Target, a nickel insertion protein from Bacillaceae (possibly a single domain of it): MEYERGDLQKDFGKGNCCIKTPYGTIRFKQGMMDGRVIRQFPEYGDVKDPARKHEVPFYEVYSAALTSL

Starting binder, a nanobody of 121 residues: QVQLQESGGGLVQAGGSLRLSCAASRSLSSLNAMNWYRQPPGMQRELVATIYLYGATSYADSVKGRFTISRDRARNTVYLQMNSLKPEDTGVYYCNAERVNFALMQVISYWGQGTQVTVSS

Here is the predicted structure of the unmutated complex.
Amino acid sequence: MEYERGDLQKDFGKGNCCIKTPYGTIRFKQGMMDGRVIRQFPEYGDVKDPARKHEVPFYEVYSAALTSL
Amino acid sequence: QVQLQESGGGLVQAGGSLRLSCAASRSLSSLNAMNWYRQPPGMQRELVATIYLYGATSYADSVKGRFTISRDRARNTVYLQMNSLKPEDTGVYYCNAERVNFALMQVISYWGQGTQVTVSS
Repeated sequence: MEYERGDLQKDFGKGNCCIKTPYGTIRFKQGMMDGRVIRQFPEYGDVKDPARKHEVPFYEVYSAALTSL
Repeated sequence: QVQLQESGGGLVQAGGSLRLSCAASRSLSSLNAMNWYRQPPGMQRELVATIYLYGATSYADSVKGRFTISRDRARNTVYLQMNSLKPEDTGVYYCNAERVNFALMQVISYWGQGTQVTVSS
């Protein structure tokens, strides 16, 4: 059984939040299901562009954004 | 499940140096980030330094230029080299590892027991 989600250092409240990483600043969006916020996820372009620039996999930038929350 | 064991803490005079070690029970390549946190006396735990899977690093402003995070993949160990230590650096230092489960959009976090660093004036 995996541990529950780790400690998120910031609460986004009701809006996008910018998270700084060594690869750049990543905006986050809310994912909705049945009219409720169910997940926060990084903006695709804010991950893709730095991943190409820094020559690292997309998942490296994506995970840096998630672990920096 | 990842187990983390810190070592290298102790008493040091201001201006001195210490190197902390964190041995992980799994390959570092299975972890997306390794972090050092510290908890000063009477204060909340704060992030000090991070090393990401592909080698990028970041630091708290208060330690930039004085602390260096690094790793030895062969030994599954992450280090925190602490130079030019100040009394304000006193606290319990914790190693933390993070793994991302992309299918569930989860960050899974593992903590060590901590090692005491005391910097005397």

The site centres on a helical stretch of the target, Tyr59 to Ser68, along with loop residues Pro22, Tyr23, Val56 and Pro57. The nanobody meets it mainly through CDR2 and CDR3, with Asn32 joining from CDR1. Residues are numbered sequentially along each chain, not by an antibody scheme.

All structures and binding outcomes here are computed predictions, and none has been measured in an assay. Every swap is in the binder. Each mutant is built on and compared with the reference, the best design so far, which at first is the starting nanobody.

## G55A + M105F

Gly55 in CDR2 grazes the target's Glu60, while Met105 in CDR3 rests against its Arg39 and Phe41. Predicted affinity falls sharply, and the reference is unchanged. The mutant has no reliable binding pose. A methyl group may crowd position 55, or a rigid ring may fit poorly in place of flexible methionine, but the two effects cannot be separated.

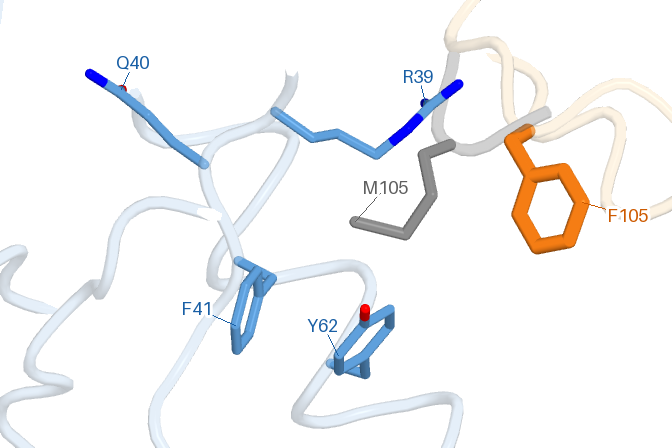
M105F overlaid on the earlier pose near Arg39, Gln40, Phe41 and Tyr62, with the old side chain gray, the new one orange and target residues blue. Throughout, dashed lines are the polar contacts of just the one model drawn; the text follows the consensus of the predictions, so the two can differ.

## E98S + L104I

In CDR3, Glu98 lies against the target's Thr67, and Leu104 makes no lasting contact. Predicted affinity rises, so this mutant becomes the reference. Ser98 still meets Thr67, and Ile104 stays clear of the target. Elsewhere, the binder's Ser58 gains contact with Pro22, while its Met105 leaves Phe41. Removing a negative charge beside uncharged Thr67 may help, though neither swap can be credited alone.

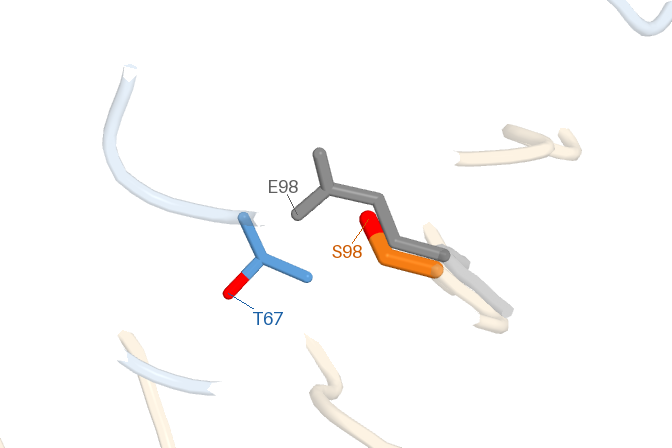
E98S beside the target's Thr67.

## N32Y + Q106Y

Asn32 in CDR1 sits against the target's Ser63 and hydrogen bonds to it. Gln106 in CDR3 only brushes the target's Arg5, Gly6 and Leu8. The pair is predicted to be strongly deleterious and is dropped. No dependable pose emerges. Tyrosine may be too bulky to replace a compact polar partner for Ser63, although the ring at 106 could also interfere.

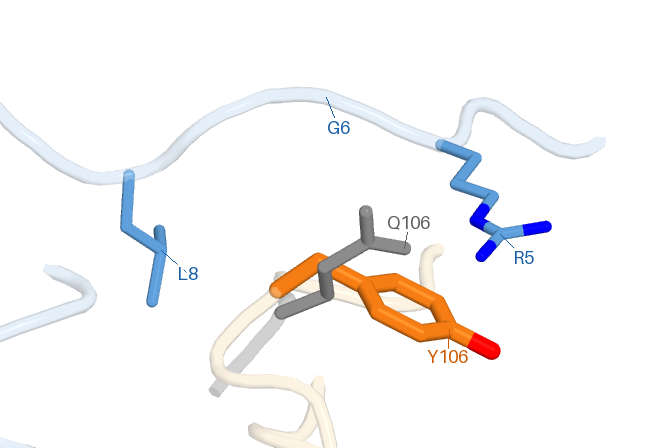
Q106Y near the target's Arg5, Gly6 and Leu8.

## Y52F + L53V

Tyr52 in CDR2 lies against the target's Pro22 and Ala64 and hydrogen bonds to Ser68. Its neighbour Leu53 lightly touches the target's Tyr59 and Glu60. Predicted affinity decreases, and the reference stands. Phe52 keeps the ring contacts but loses the hydrogen bond, while Val53 grazes only Glu60. This mutant alone cannot tell whether the missing hydroxyl or the shorter side chain is responsible.

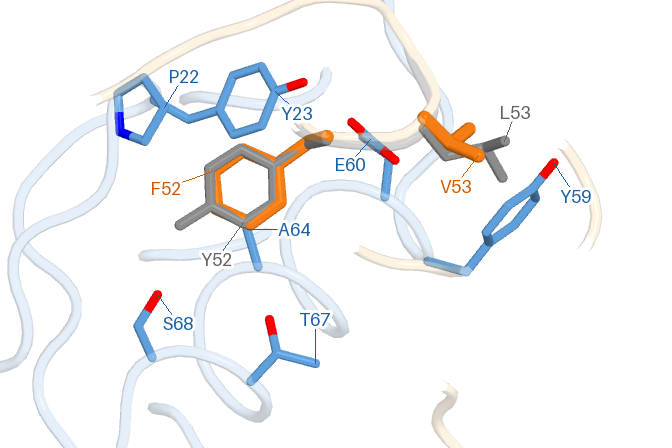
Y52F + L53V among the target's Pro22, Tyr23, Tyr59, Glu60, Ala64, Thr67 and Ser68.

## Y54I + S109E

Tyr54 in CDR2 nestles against the target's Val56, Pro57, Tyr59 and Glu60, with a hydrogen bond to Tyr59 and a backbone hydrogen bond to Glu60. Ser109 in CDR3 bonds backbone to backbone with the target's Glu4. Predicted affinity falls steeply, and both swaps are discarded. The mutant cannot be placed with confidence. Isoleucine probably cannot cover the surface that tyrosine does, and Glu109 might also be repelled by Glu4.

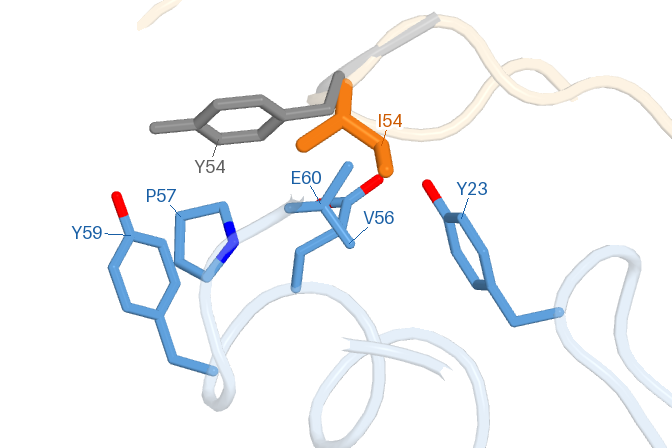
Y54I overlaid on the earlier pose, with the target's Tyr23, Val56, Pro57, Tyr59 and Glu60.

## L53T + I108V

Both old residues are at the fringe: Leu53 skims the target's Tyr59 and Glu60, and Ile108 in CDR3 skims its Glu4 and Arg5. The swaps are predicted to be deleterious and are not kept. Thr53 reaches only Glu60, and Val108 has no stable contact. The binder's Val100 picks up Leu66, but its Ser58 loses Pro22. Both mutants with a short, β-branched residue at 53 fare worse, hinting that leucine helps shape CDR2.

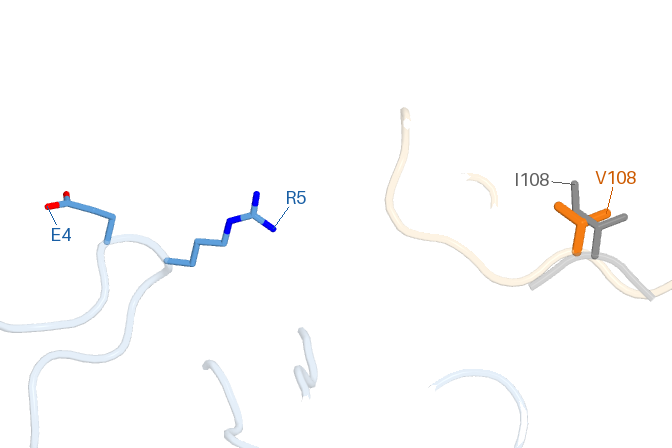
I108V near the target's Glu4 and Arg5.

## G55M

Gly55, in slight contact with the target's Glu60, is now changed alone. Predicted affinity decreases, so glycine stays. Met55 has the same faint contact, which leaves the result unexplained at the interface. A long side chain may simply suit this part of the loop poorly.

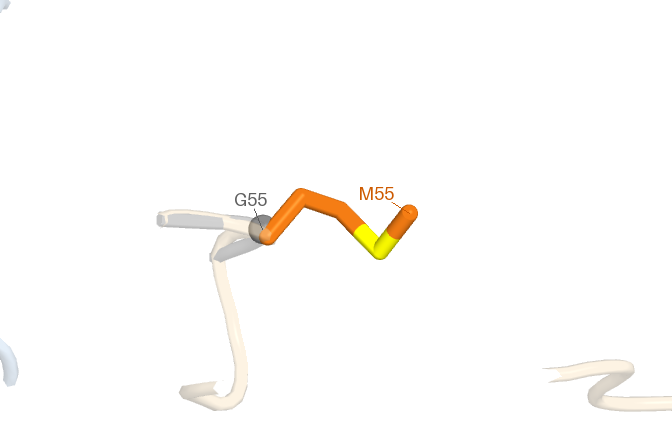
G55M, with no target residue close enough to be drawn.

## S109L

Ser109 contributes a main-chain hydrogen bond to the target's Glu4. With leucine here, predicted affinity falls, and the reference is retained. Leu109 has no steady contact, and the binder's Ser58 comes away from Pro22. These losses need not be the cause; a bulky hydrophobic side chain may just be ill suited to this polar edge.

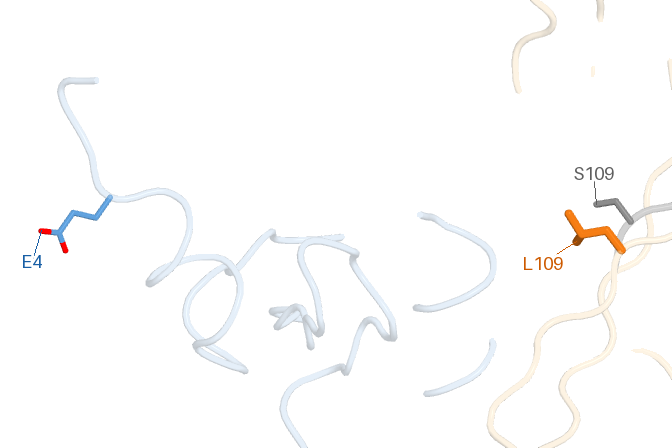
S109L beside the target's Glu4.

## Y54E + V107S

Tyr54 covers the target's Val56, Pro57, Tyr59 and Glu60. Val107 in CDR3 contacts the target's Leu8, Leu66 and Thr67 and forms a main-chain hydrogen bond with Gly6. Predicted affinity decreases greatly, and neither swap is carried forward.

The pose shifts. Glu54 keeps the hydrogen bonds to Tyr59 and Glu60, but no longer packs against Val56 or Tyr59, and it brings a negative charge close to Glu60. Ser107 retains only Thr67. The binder's Val100 gains Leu66, while its Ser58 loses Pro22. Charge repulsion and lost hydrophobic contact probably both contribute.

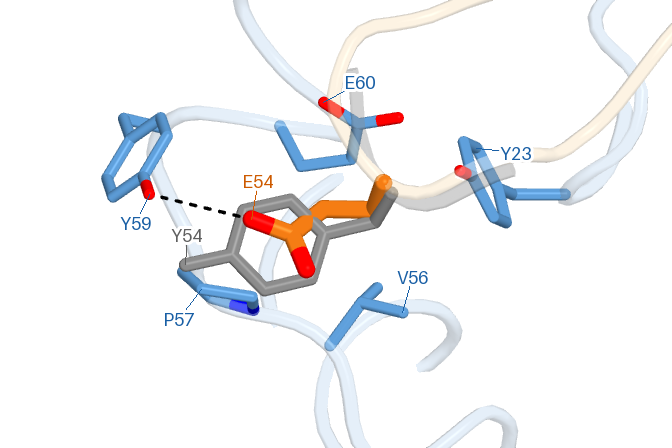
Y54E with the target's Tyr23, Val56, Pro57, Tyr59 and Glu60.

## G55S + Y110D

Gly55 grazes the target's Glu60, and Tyr110 in CDR3 leans on its Tyr3. The pair is predicted to be neutral, so the reference remains. Neither new residue holds a contact. The Tyr3 interaction appears dispensable, and position 55 seems able to take a small polar side chain, unless the two effects cancel.

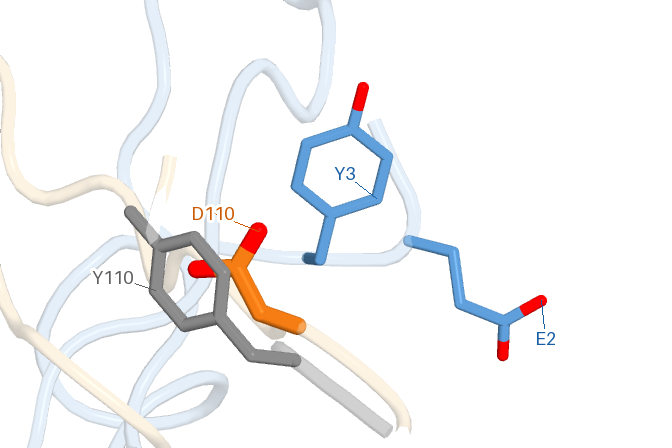
Y110D near the target's Glu2 and Tyr3.

## Q106E + S109A

Gln106 brushes the target's Arg5, Gly6 and Leu8, while Ser109 makes its backbone bond to Glu4. Predicted affinity is about the same, and the swaps are left behind. Both positions lose their contacts, and the binder's Ser58 again leaves Pro22. Since the Glu4 and Pro22 contacts also vanish with S109L, that earlier decline more likely reflects leucine itself.

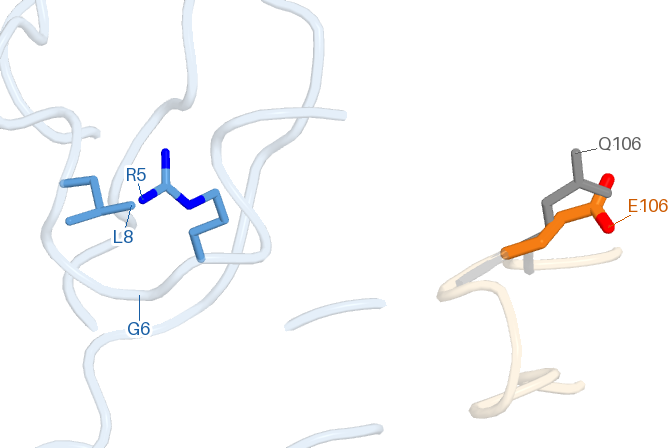
Q106E near the target's Arg5, Gly6 and Leu8.

## Y54H

Tyr54, which spans the target's Val56, Pro57, Tyr59 and Glu60, is exchanged for another aromatic residue. Predicted affinity falls sharply, and tyrosine stays. No trustworthy pose is found. As a lone swap, this shows how much the prediction depends on position 54. Histidine's smaller, more polar ring probably cannot reproduce tyrosine's reach and packing.

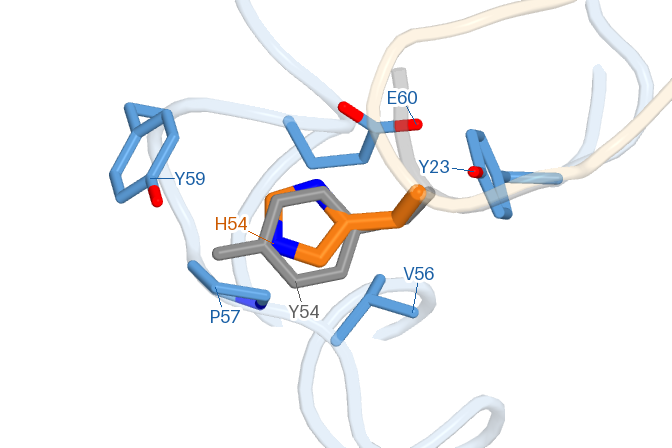
Y54H with the target's Tyr23, Val56, Pro57, Tyr59 and Glu60.

## Y52I + T57Q

Tyr52 rests on the target's Pro22 and Ala64 and bonds to Ser68, while Thr57, also in CDR2, only just reaches Pro22. This combination is predicted to be highly deleterious and is set aside. Its binding pose is uncertain. Flat rings stack well against proline, so branched isoleucine may be a poor substitute, though Gln57 could share the blame.

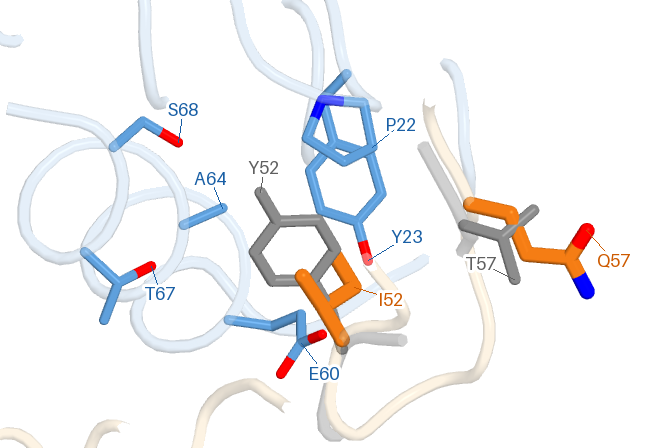
Y52I + T57Q among the target's Pro22, Tyr23, Glu60, Ala64, Thr67 and Ser68.

## Y52F

Tyr52 now loses only its hydroxyl, the group able to bond to the target's Ser68 while the ring meets Pro22 and Ala64. Predicted affinity increases, and this mutant is the new reference. Phe52 preserves the ring contacts without the hydrogen bond. Perhaps that bond does not repay the cost of stripping water from the hydroxyl. The result also points to L53V as the liability in Y52F + L53V, showing how one swap can mask another.

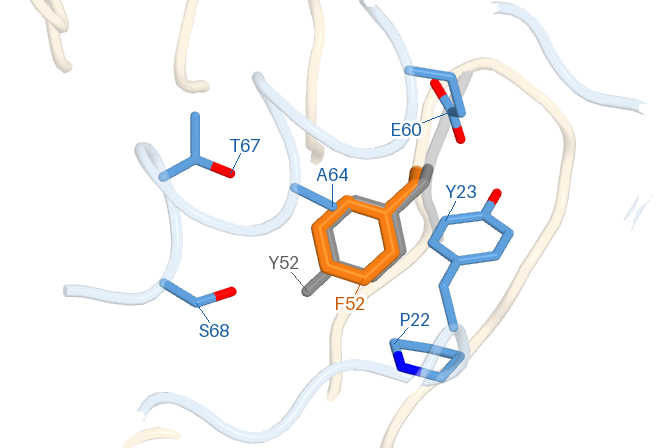
Y52F with the target's Pro22, Tyr23, Glu60, Ala64, Thr67 and Ser68.

## S98K + F102W

In CDR3, Ser98 touches the target's Thr67, and Phe102 lies along the helix against Tyr59, Tyr62 and Ser63. The pair is predicted to be beneficial and is taken into the reference. Lys98 maintains the Thr67 contact. Trp102 keeps Tyr62 and Ser63 but trades Tyr59 for Leu66. The larger ring may cover the helix's hydrophobic face better, although lysine's share of the gain is unknown.

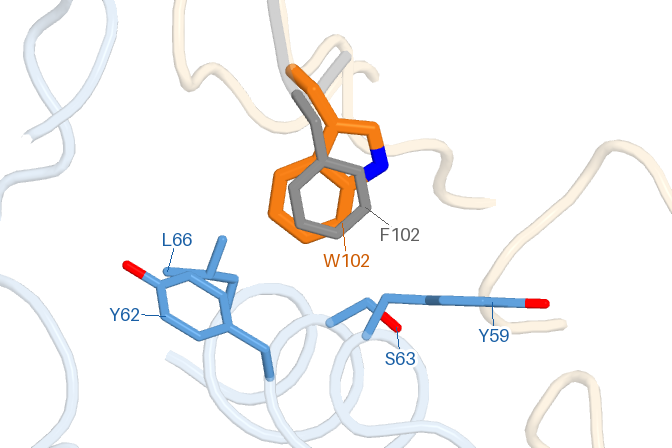
F102W, with the old binder overlaid on the new pose, beside the target's Tyr59, Tyr62, Ser63 and Leu66.

## Y54T + W102I

Tyr54 engages the target's Val56, Pro57, Tyr59 and Glu60, while Trp102 covers its Tyr62, Ser63 and Leu66. Predicted affinity falls by a wide margin, so the reference keeps both rings.

The binder settles differently. Thr54 touches Glu60 and hydrogen bonds to Tyr23, and Ile102 meets Tyr59 and Tyr62. The binder's Ala33 gains Thr67 and its Met105 regains Phe41, but its Val107 loses Thr67. These scattered new contacts apparently cannot replace two broad aromatic surfaces.

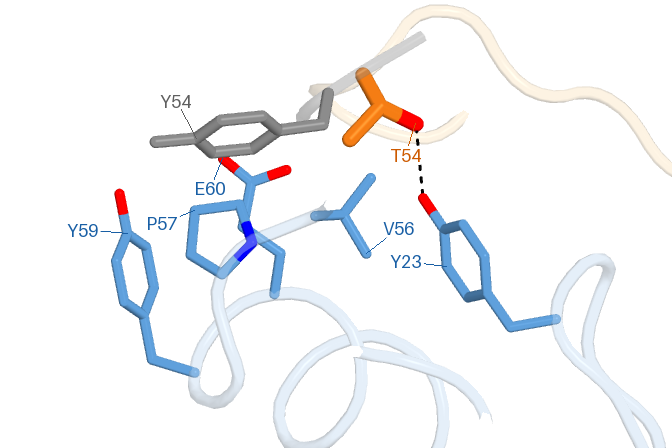
Y54T with the target's Tyr23, Val56, Pro57, Tyr59 and Glu60.

## S29D + M105H

Ser29 in CDR1 has no persistent contact, and Met105 now rests on the target's Tyr62. Predicted affinity is essentially unchanged, and the reference holds. Asp29 stays off the target, while His105 contacts Phe41, Tyr62 and Leu66 and hydrogen bonds to Tyr62. The contacts do not explain the lack of gain; a richer modelled interface need not bind more tightly.

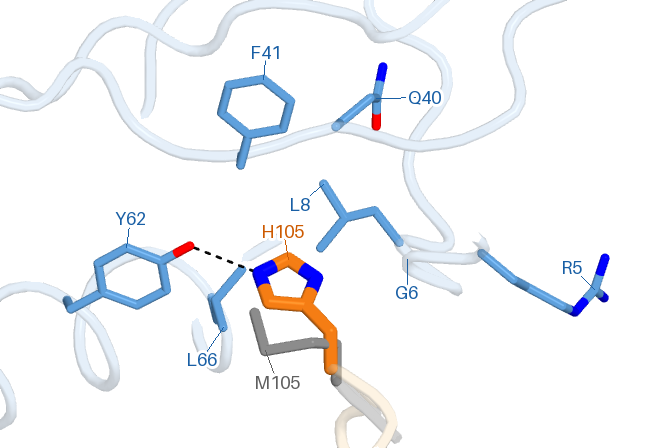
M105H among the target's Arg5, Gly6, Leu8, Gln40, Phe41, Tyr62 and Leu66.

## What the predictions favor

The best design overall is Y52F + E98K + F102W + L104I relative to the start. Its predicted affinity is far higher, and its interface is modelled with confidence.

Final sequence: QVQLQESGGGLVQAGGSLRLSCAASRSLSSLNAMNWYRQPPGMQRELVATIFLYGATSYADSVKGRFTISRDRARNTVYLQMNSLKPEDTGVYYCNAKRVNWAIMQVISYWGQGTQVTVSS

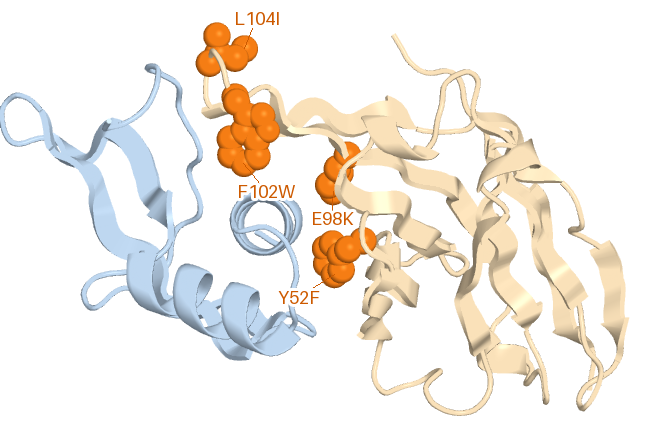
The final complex, with the target pale blue, the binder pale orange and side chains that differ from the start as orange spheres.

The predictions favor an interface carried by aromatic side chains. The binder's Tyr54 has the strongest support, packing and hydrogen bonding where the target's Val56 and Pro57 meet Tyr59 and Glu60. Position 52 suits phenylalanine against the target's Pro22 and Ala64, with no need for a bond to Ser68. Position 102 suits a large ring over the target's Tyr62, Ser63 and Leu66, with tryptophan favored in combination with Lys98.

Smaller contacts surround these rings. The binder's compact, polar Asn32 bonds to Ser63, its Ala56 fits against Pro22 and Tyr23, and its Val100 and Val107 offer hydrophobic surface to the helix around Leu66. Beside the target's Thr67, the improved designs carry serine or lysine at 98 in place of glutamate.

The predictions argue against replacing Tyr54, particularly with a smaller residue or an acid near the target's Glu60. They also disfavor short branched residues at 53, methionine at 55 and leucine at 109, and, on evidence from paired swaps, isoleucine at 52 and tyrosine at 32. Contacts with the target's N-terminal segment appear less important than a close fit to the helix and its neighbouring loops.